The target is [ribosomal protein bS18]-alanine N-acetyltransferase from Gammaproteobacteria.

Target sequence: MRQTQLWRLLEGERLVGHGVVQIILDEAHLLNITVKPENQGRGLGLTLLEHLMSRAYAASARECFLEVRDSNTGAFKLYERYGFNEIGRRRDYYPAVGGREDAVVMACTLVD

Starting nanobody (VHH) sequence: QVQLVESGGGLVQPGGSLRLSCAASGFISSINAMSWVRQAPGEGFEWVSSIARGGIIFDGDSAKGRFTTSRDDAKNTLYLQMSNLQPEDTGVYYCATLTLYSSDGFKLSWGQGTQVTVSS

Folding the sequences together gives this model.
């Protein structure tokens, strides 16, 4: 019922990013999407997101969920542009400088 | 294996327009999203726009209001229509995509780029 997928993003033989998706029934949970700093600003985050969601749909997921730091405006905007909507918050979820910060919980319907 | 070839670059005056093309060939059924990325001389890469499956377009800040991304599936070609070009738009423009490489991996594919120069 639960499946964790680890996806690698390669440029040639070089690892430049990865993604982690957990599938539970018809729900995909995007646990991590990472592009190495020297490769950021090349649109790779959005492109990797699209492919991760495509693979989640292929694994029978129909809804996708993620959490992002409240302060991470770039990631929030990327997810919002893709079609994610904020559906809630987890108070003081992440460690932060001087304390903790909220996670913004977002969801998107997966389509083929 | 996917091959990407950009074309349509050139020299234009400020305020001018260009239409860039990216022809895709090879194993193109593995392509979902395609992106335009540019690099100015001596600078890092800047994301310009992406087009996702279903034709949904995502624009970077530099593209908003001036550039239009489109895709012709019959020709397997991605387009970037640029208008009101300014000197800061000068650079090499690449198209890029990911292809499914293995059961757990994606591979980044780039074209060789096309030069855009905006100068009076």
């Amino acid at each position: 019922m639960r499946q964790t997928q680890l996806w690698r993003l390669l440029e040639g033989e070089r690892l430049v990013g990865h993604g982690v998706v957990q599938i539970i029934l018809d729900e995909a949970h995007l646990l991590n999407i990472t592009v190495k700093p020297e490769n950021q600003g090349r649109g790779l985050g959005l492109t990797l997101l699209e492919h991760l969601m495509s693979r989640a749909y292929a694994a029978s997921a129909r809804e996708c969920f993620l959490e992002v730091r409240d302060s991470n405006t770039g990631a929030f905007k990327l997810y919002e542009r893709y079609g994610f909507n904020e559906i809630g918050r987890r108070r003081d979820y992440y460690p932060a400088v001087g304390g903790r910060e909220d996670a913004v919980v977002m969801a998107c319907t997966l389509v083929d | 294996q996917v091959q990407l070839v950009e074309s349509g670059g050139g020299l234009v005056q400020p305020g001018g327009s260009l239409r860039l093309s990216c022809a895709a060939s090879g194993f193109i059924s593995s392509i979902n999203a395609m992106s335009w990325v540019r690099q100015a001389p001596g600078e890092g890469f800047e994301w310009v726009s992406s087009i996702a499956r279903g034709g949904i377009i995502f624009d970077g800040d530099s593209a908003k209001g001036r550039f239009t991304t489109s895709r012709d599936d019959a020709k397997n070609t991605l387009y970037l229509q640029m208008s009101n070009l300014q000197p800061e738009d000068t650079g090499v423009y690449y198209c890029a995509t990911l292809t499914l490489y293995s059961s757990d991996g994606f591979k980044l594919s780039w074209g060789q780029g096309t030069q855009v120069t905006v100068s009076s």

All structures and binding outcomes here are computed predictions, not measurements.

## Design 1: R53M

R53M, in the binder's CDR2, is disfavored by the calculation, so the starting design stays. It trades a positive charge for a flexible nonpolar side chain. Neither version has a reliable placement on the target, so contacts cannot explain the difference.

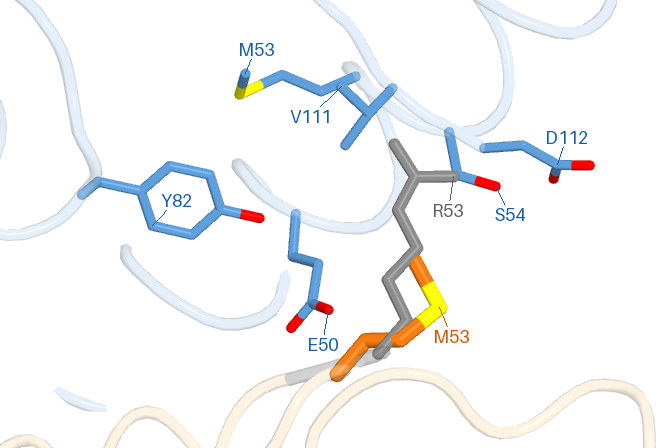
R53M near target E50 and Y82, with the old side chain gray, the new one orange and target residues blue. Here and below, any dashes link polar atoms that lie close in one sampled model; the discussion ignores those that don't recur across predictions.

## Design 2: F106L

With F106L in CDR3, computed binding goes up, making this the best design so far. The nanobody now has a well-defined position: its L106 rests against target W7 and H51, and its backbone hydrogen-bonds to that of target R8 and L10, along a strand. Leucine may fit between this strand and the H51 helix more easily than a bulky ring.

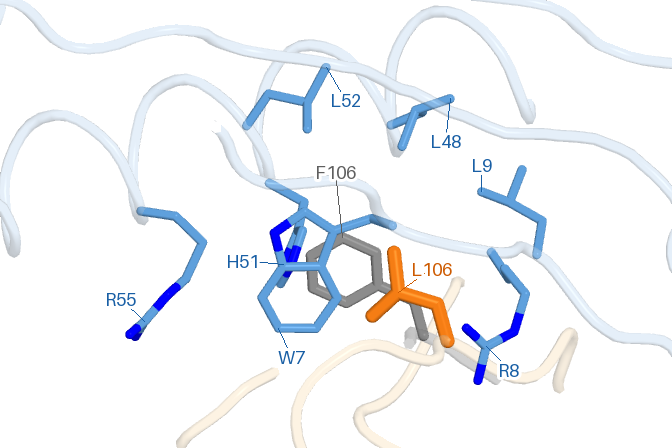
F106L beside target W7, L9 and H51.

## Design 3: F58Y

F58Y in CDR2 is expected to reduce affinity and is dropped. Binder F58 lies against target helix residues L46, R81 and Y82, whereas the tyrosine version cannot be placed with confidence. The added hydroxyl may crowd this patch or be costly to bury.

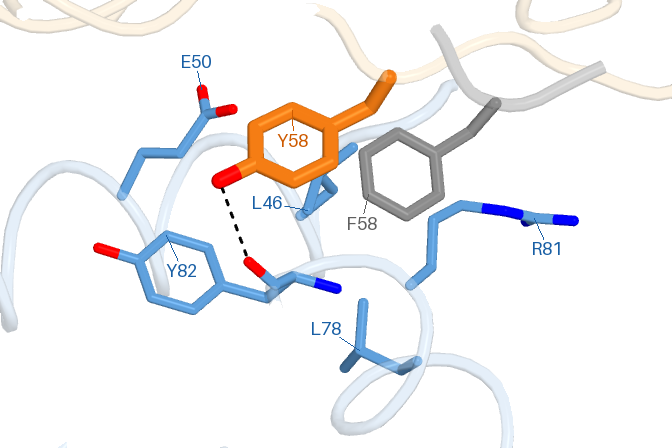
F58Y with target L46, R81 and Y82.

## Design 4: F58L

The F58L design is expected to be a much weaker binder, so F58 stays. The ring's contacts with target L46, R81 and Y82 again give way to an uncertain placement. Leucine is also hydrophobic, which suggests that the patch needs phenylalanine's size and flat shape too.

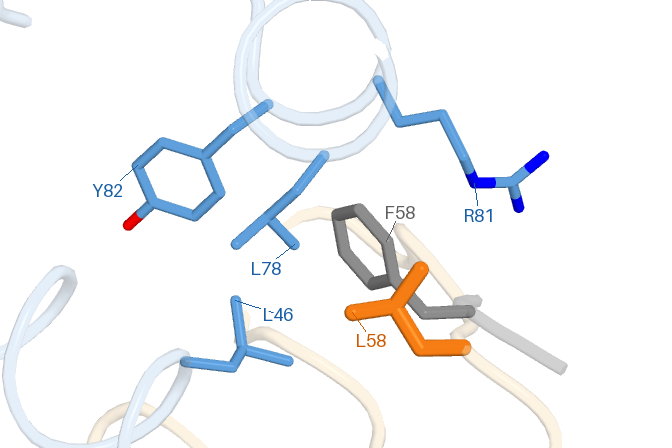
F58L among target L46, L78, R81 and Y82.

## Design 5: I56R

The calculation favors I56R in CDR2, and it is carried forward. Binder I56 leaned on target Y82, while arginine hydrogen-bonds to that residue's backbone, a plausible benefit of a long donor side chain.

Other contacts shift and may contribute. Binder W47 gains target L46 and R81, and binder L106 gains target L9. Binder N32 stops packing against target E50, as does binder A33 against target L46 and T47.

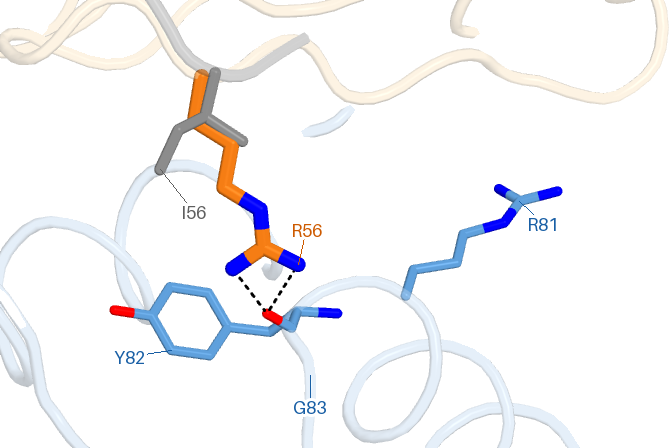
I56R near target R81, Y82 and G83, with the old binder laid onto the new pose.

## Design 6: I28T+N32Y+L106F

Computed binding falls steeply with I28T+N32Y+L106F, and none is kept. In CDR1, I28 had no stable contact, while N32 hydrogen-bonded to target E50 and H51. Binder L106 sat against target W7, L9 and H51. The mutant has no dependable placement, echoing the earlier F106 designs, but the CDR1 mutations may share the blame.

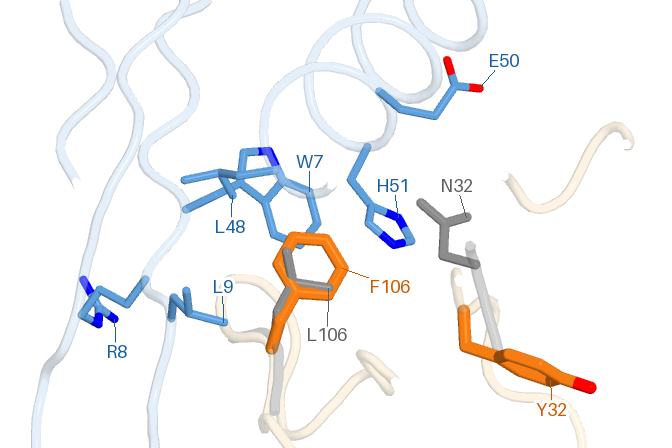
L106F and N32Y near target W7, L9, E50 and H51.

## Design 7: G105S

G105S in CDR3 is expected to enhance affinity and joins the best design so far. Glycine only grazed target W7 and R8, whereas serine settles against target R8 and L10. A small side chain seems to add useful contact along the strand, although binder L106 loses touch with target L9.

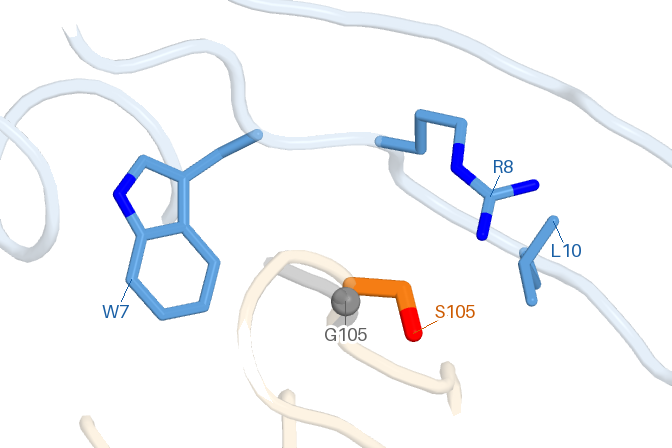
G105S alongside target W7, R8 and L10.

## Design 8: D59Y+L98K+K107V

D59Y+L98K+K107V is disfavored by the calculation and set aside. Binder position 59, in CDR2, only brushes target R81 either way. In CDR3, L98K keeps target T47, gives up L9, and gains H51 and a salt bridge to E50. K107V shifts from target G12 to L10.

Binder S105 also loses target R8 and L10, and binder L108 swaps target E11 for L9. The salt bridge may not repay the lost packing, though no mutation is isolated here.

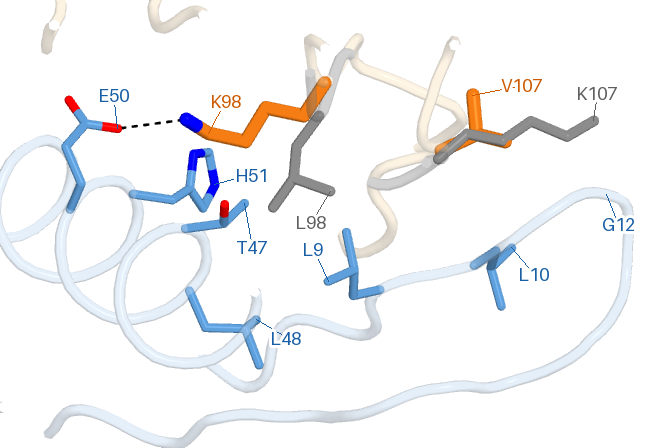
L98K and K107V with target L9, L10, T47, E50 and H51.

## Design 9: S102K+L106T+L108F

The CDR3 combination S102K+L106T+L108F is expected to reduce affinity greatly and is discarded. S102K loses a marginal contact with target W7. Binder T106 preserves leucine's contacts and adds a hydrogen bond to the target R8 backbone. L108F retains target L10 and L44 but loses E11.

Elsewhere, binder D59 and L98 gain target R81 and H51 respectively, while binder S105 loses target R8. These contacts do not clearly explain so large a drop; threonine's smaller nonpolar surface is one possibility.

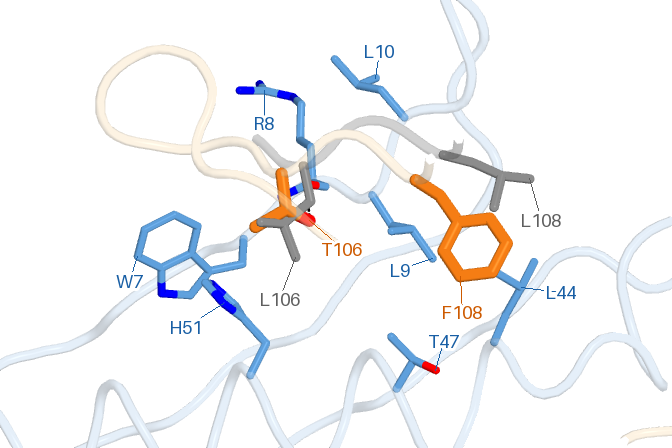
L106T and L108F near target W7, R8, L10, L44 and H51.

## Design 10: N32Q

N32Q in CDR1 raises computed binding and is kept. Asparagine hydrogen-bonded to target H51, while the longer glutamine packs against it. The extra reach may give a more comfortable fit, even without the hydrogen bond.

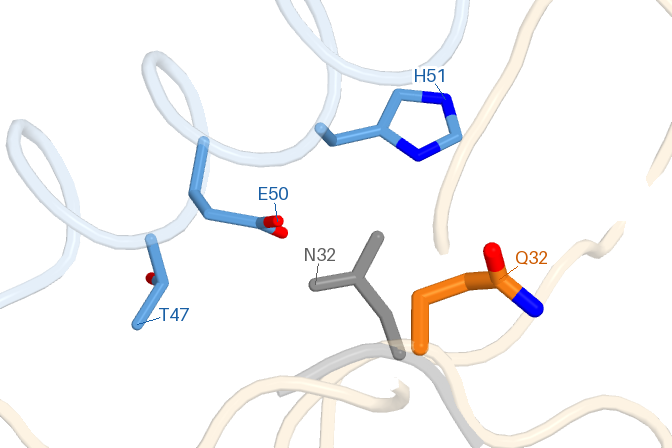
N32Q facing target T47, E50 and H51.

## Design 11: Q32F

Q32F is strongly disfavored by the calculation, so the best design so far keeps Q32. Both side chains touch target H51, but binder F58 now loses its contact with target E50. The rigid ring may fit poorly among its present neighbors, although the contacts say little about the size of the penalty.

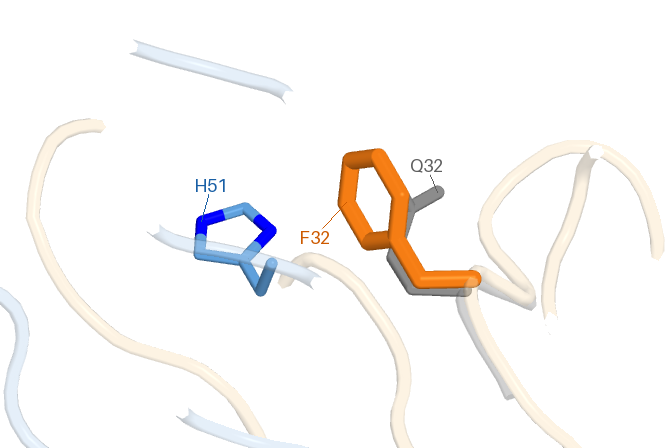
Q32F next to target H51.

## Design 12: L100A

Computed binding goes down sharply with L100A in CDR3, and leucine stays. Binder L100 lies against target W7, whereas alanine makes no lasting contact. Lost hydrophobic cover on the tryptophan ring is the likely cause.

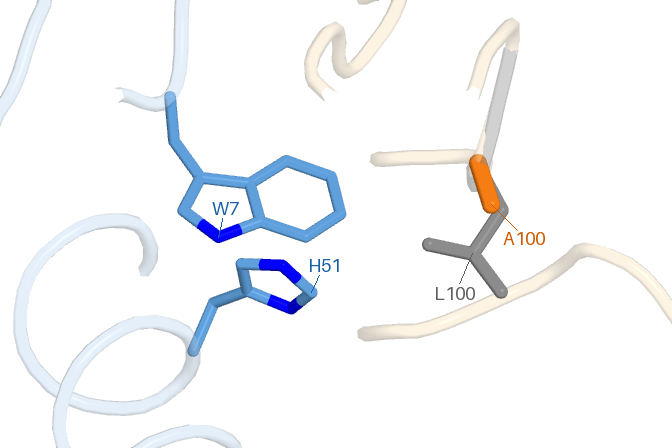
L100A near target W7 and H51.

## Design 13: L106N

The L106N design is expected to be a far weaker binder and is not kept. Leucine contacted target W7 and H51 while its backbone paired with target R8 and L10; with asparagine, the binder's position becomes uncertain. The two side chains are similar in size, so nonpolar character appears to matter here.

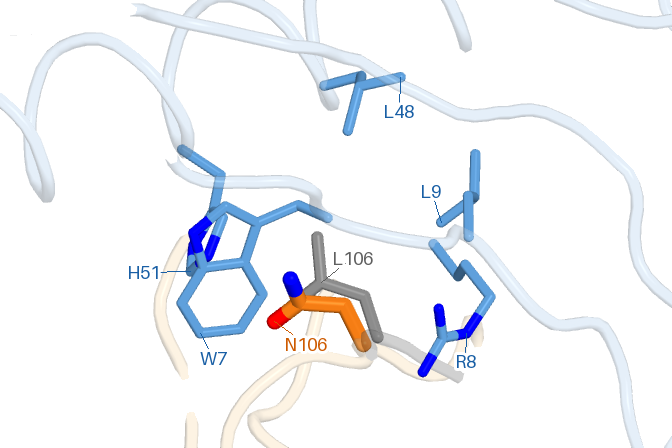
L106N among target W7, L9, L48 and H51.

## Design 14: Q32F+A52Y+L98V

Q32F+A52Y+L98V is favored by the calculation and becomes the best design so far. In CDR2, A52 touched only target E50. Tyrosine spreads across target L46, T47 and E50, and hydrogen-bonds to both the backbone and side chain of T47. Binder F32 adds target T47 and E50 to glutamine's H51 contact, and binder V98 keeps leucine's contacts with target L9 and T47.

Binder F58 trades target E50 for R81, and binder L106 regains target L9. Binder A33 and S105 lose target T47 and R8 respectively.

Since Q32F alone was strongly disfavored, its companions probably either outweigh its cost or help the ring fit. Binder Y52 is a plausible contributor, but this design cannot divide the credit.

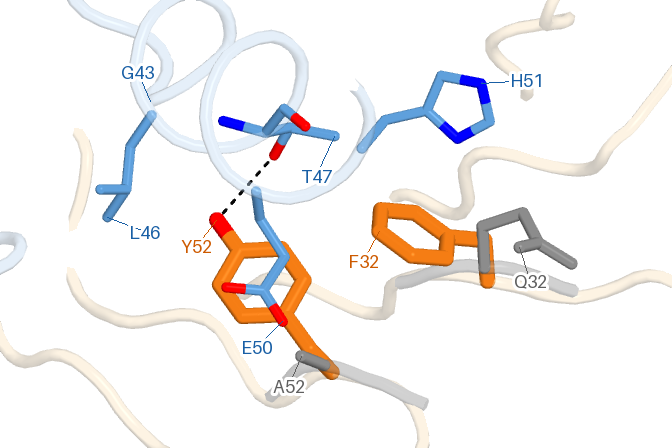
A52Y and Q32F with target L46, T47, E50 and H51.

## Design 15: F32T+V98L+D104F

F32T+V98L+D104F lowers computed binding and is dropped. F32T forfeits packing on target T47, E50 and H51, and V98L holds target T47 but loses L9. In CDR3, D104F keeps the backbone pairing with target R8 but exchanges the salt bridge to it for contact with target Q5 and W7.

Binder Y52 also loses its bond to the target T47 backbone, and binder L106 and L108 lose target L9 and E11 respectively. The new aromatic contact apparently cannot offset these combined losses.

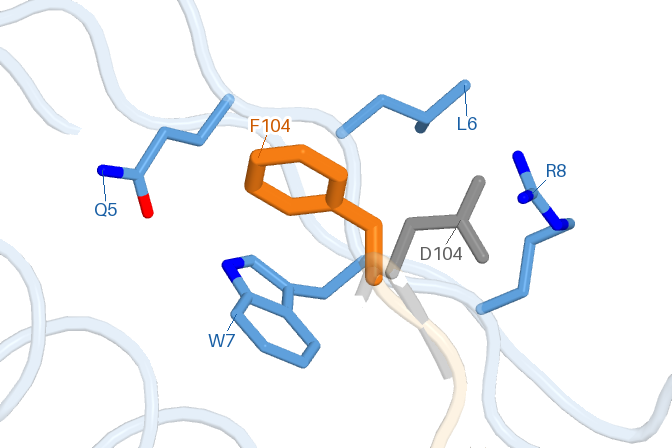
D104F beside target Q5, W7 and R8.

## Design 16: Y52R

Y52R is expected to reduce affinity substantially, so tyrosine remains. Arginine still touches target E50 and forms a salt bridge with it, but gives up the packing on target L46 and T47 and the hydrogen bonds to T47. Binder S105 regains target R8. Tyrosine's broad fit on this helix seems worth much more than a charge pair.

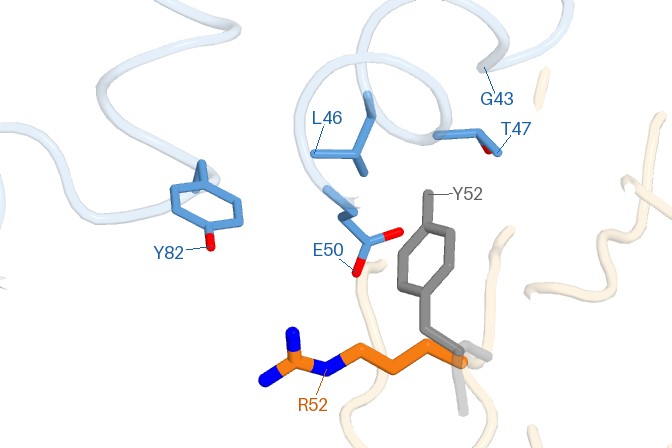
Y52R near target L46, T47 and E50.

## Final design and target preferences

Design 14 is the best overall and is expected to be a much stronger binder than the start, with a confidently modeled interface. It carries N32F+A52Y+I56R+L98V+G105S+F106L.

Final sequence: QVQLVESGGGLVQPGGSLRLSCAASGFISSIFAMSWVRQAPGEGFEWVSSIYRGGRIFDGDSAKGRFTTSRDDAKNTLYLQMSNLQPEDTGVYYCATVTLYSSDSLKLSWGQGTQVTVSS

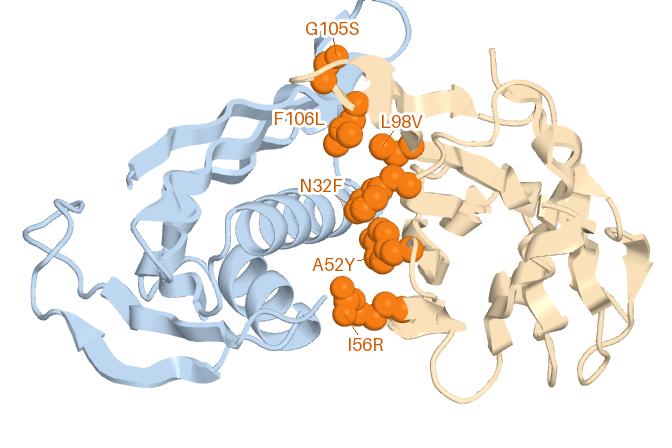
The final complex, with the target pale blue, the binder pale orange and side chains that differ from the start as orange spheres.

The predictions favor a CDR3 that pairs with the target strand at R8 and L10 through the backbones of binder D104, L106 and L108. They favor leucines at binder 100 and 106 against target W7, and serine over glycine at 105. Nonpolar V98 and acidic D104 appear to suit target L9 and R8 respectively, though both positions were varied only in combinations.

On the target helices, the calculation prefers binder Y52 for packing and hydrogen bonding, and F58 against target L46, R81 and Y82. It also prefers binder R56, which ends up in a salt bridge with target E50. Binder F32 is favored only in the company of Y52 and V98; without them, glutamine does better.

The binder's unmutated framework adds support in the model. Its V37, F45, W47 and W110 surround target R42, and its D61 pairs with target R81, although its K64 puts a like charge nearby.

The predictions argue against phenylalanine or asparagine at binder 106, alanine at 100, and tyrosine or leucine at 58. They also discourage sacrificing packing for a salt bridge to target E50, most clearly at binder position 52.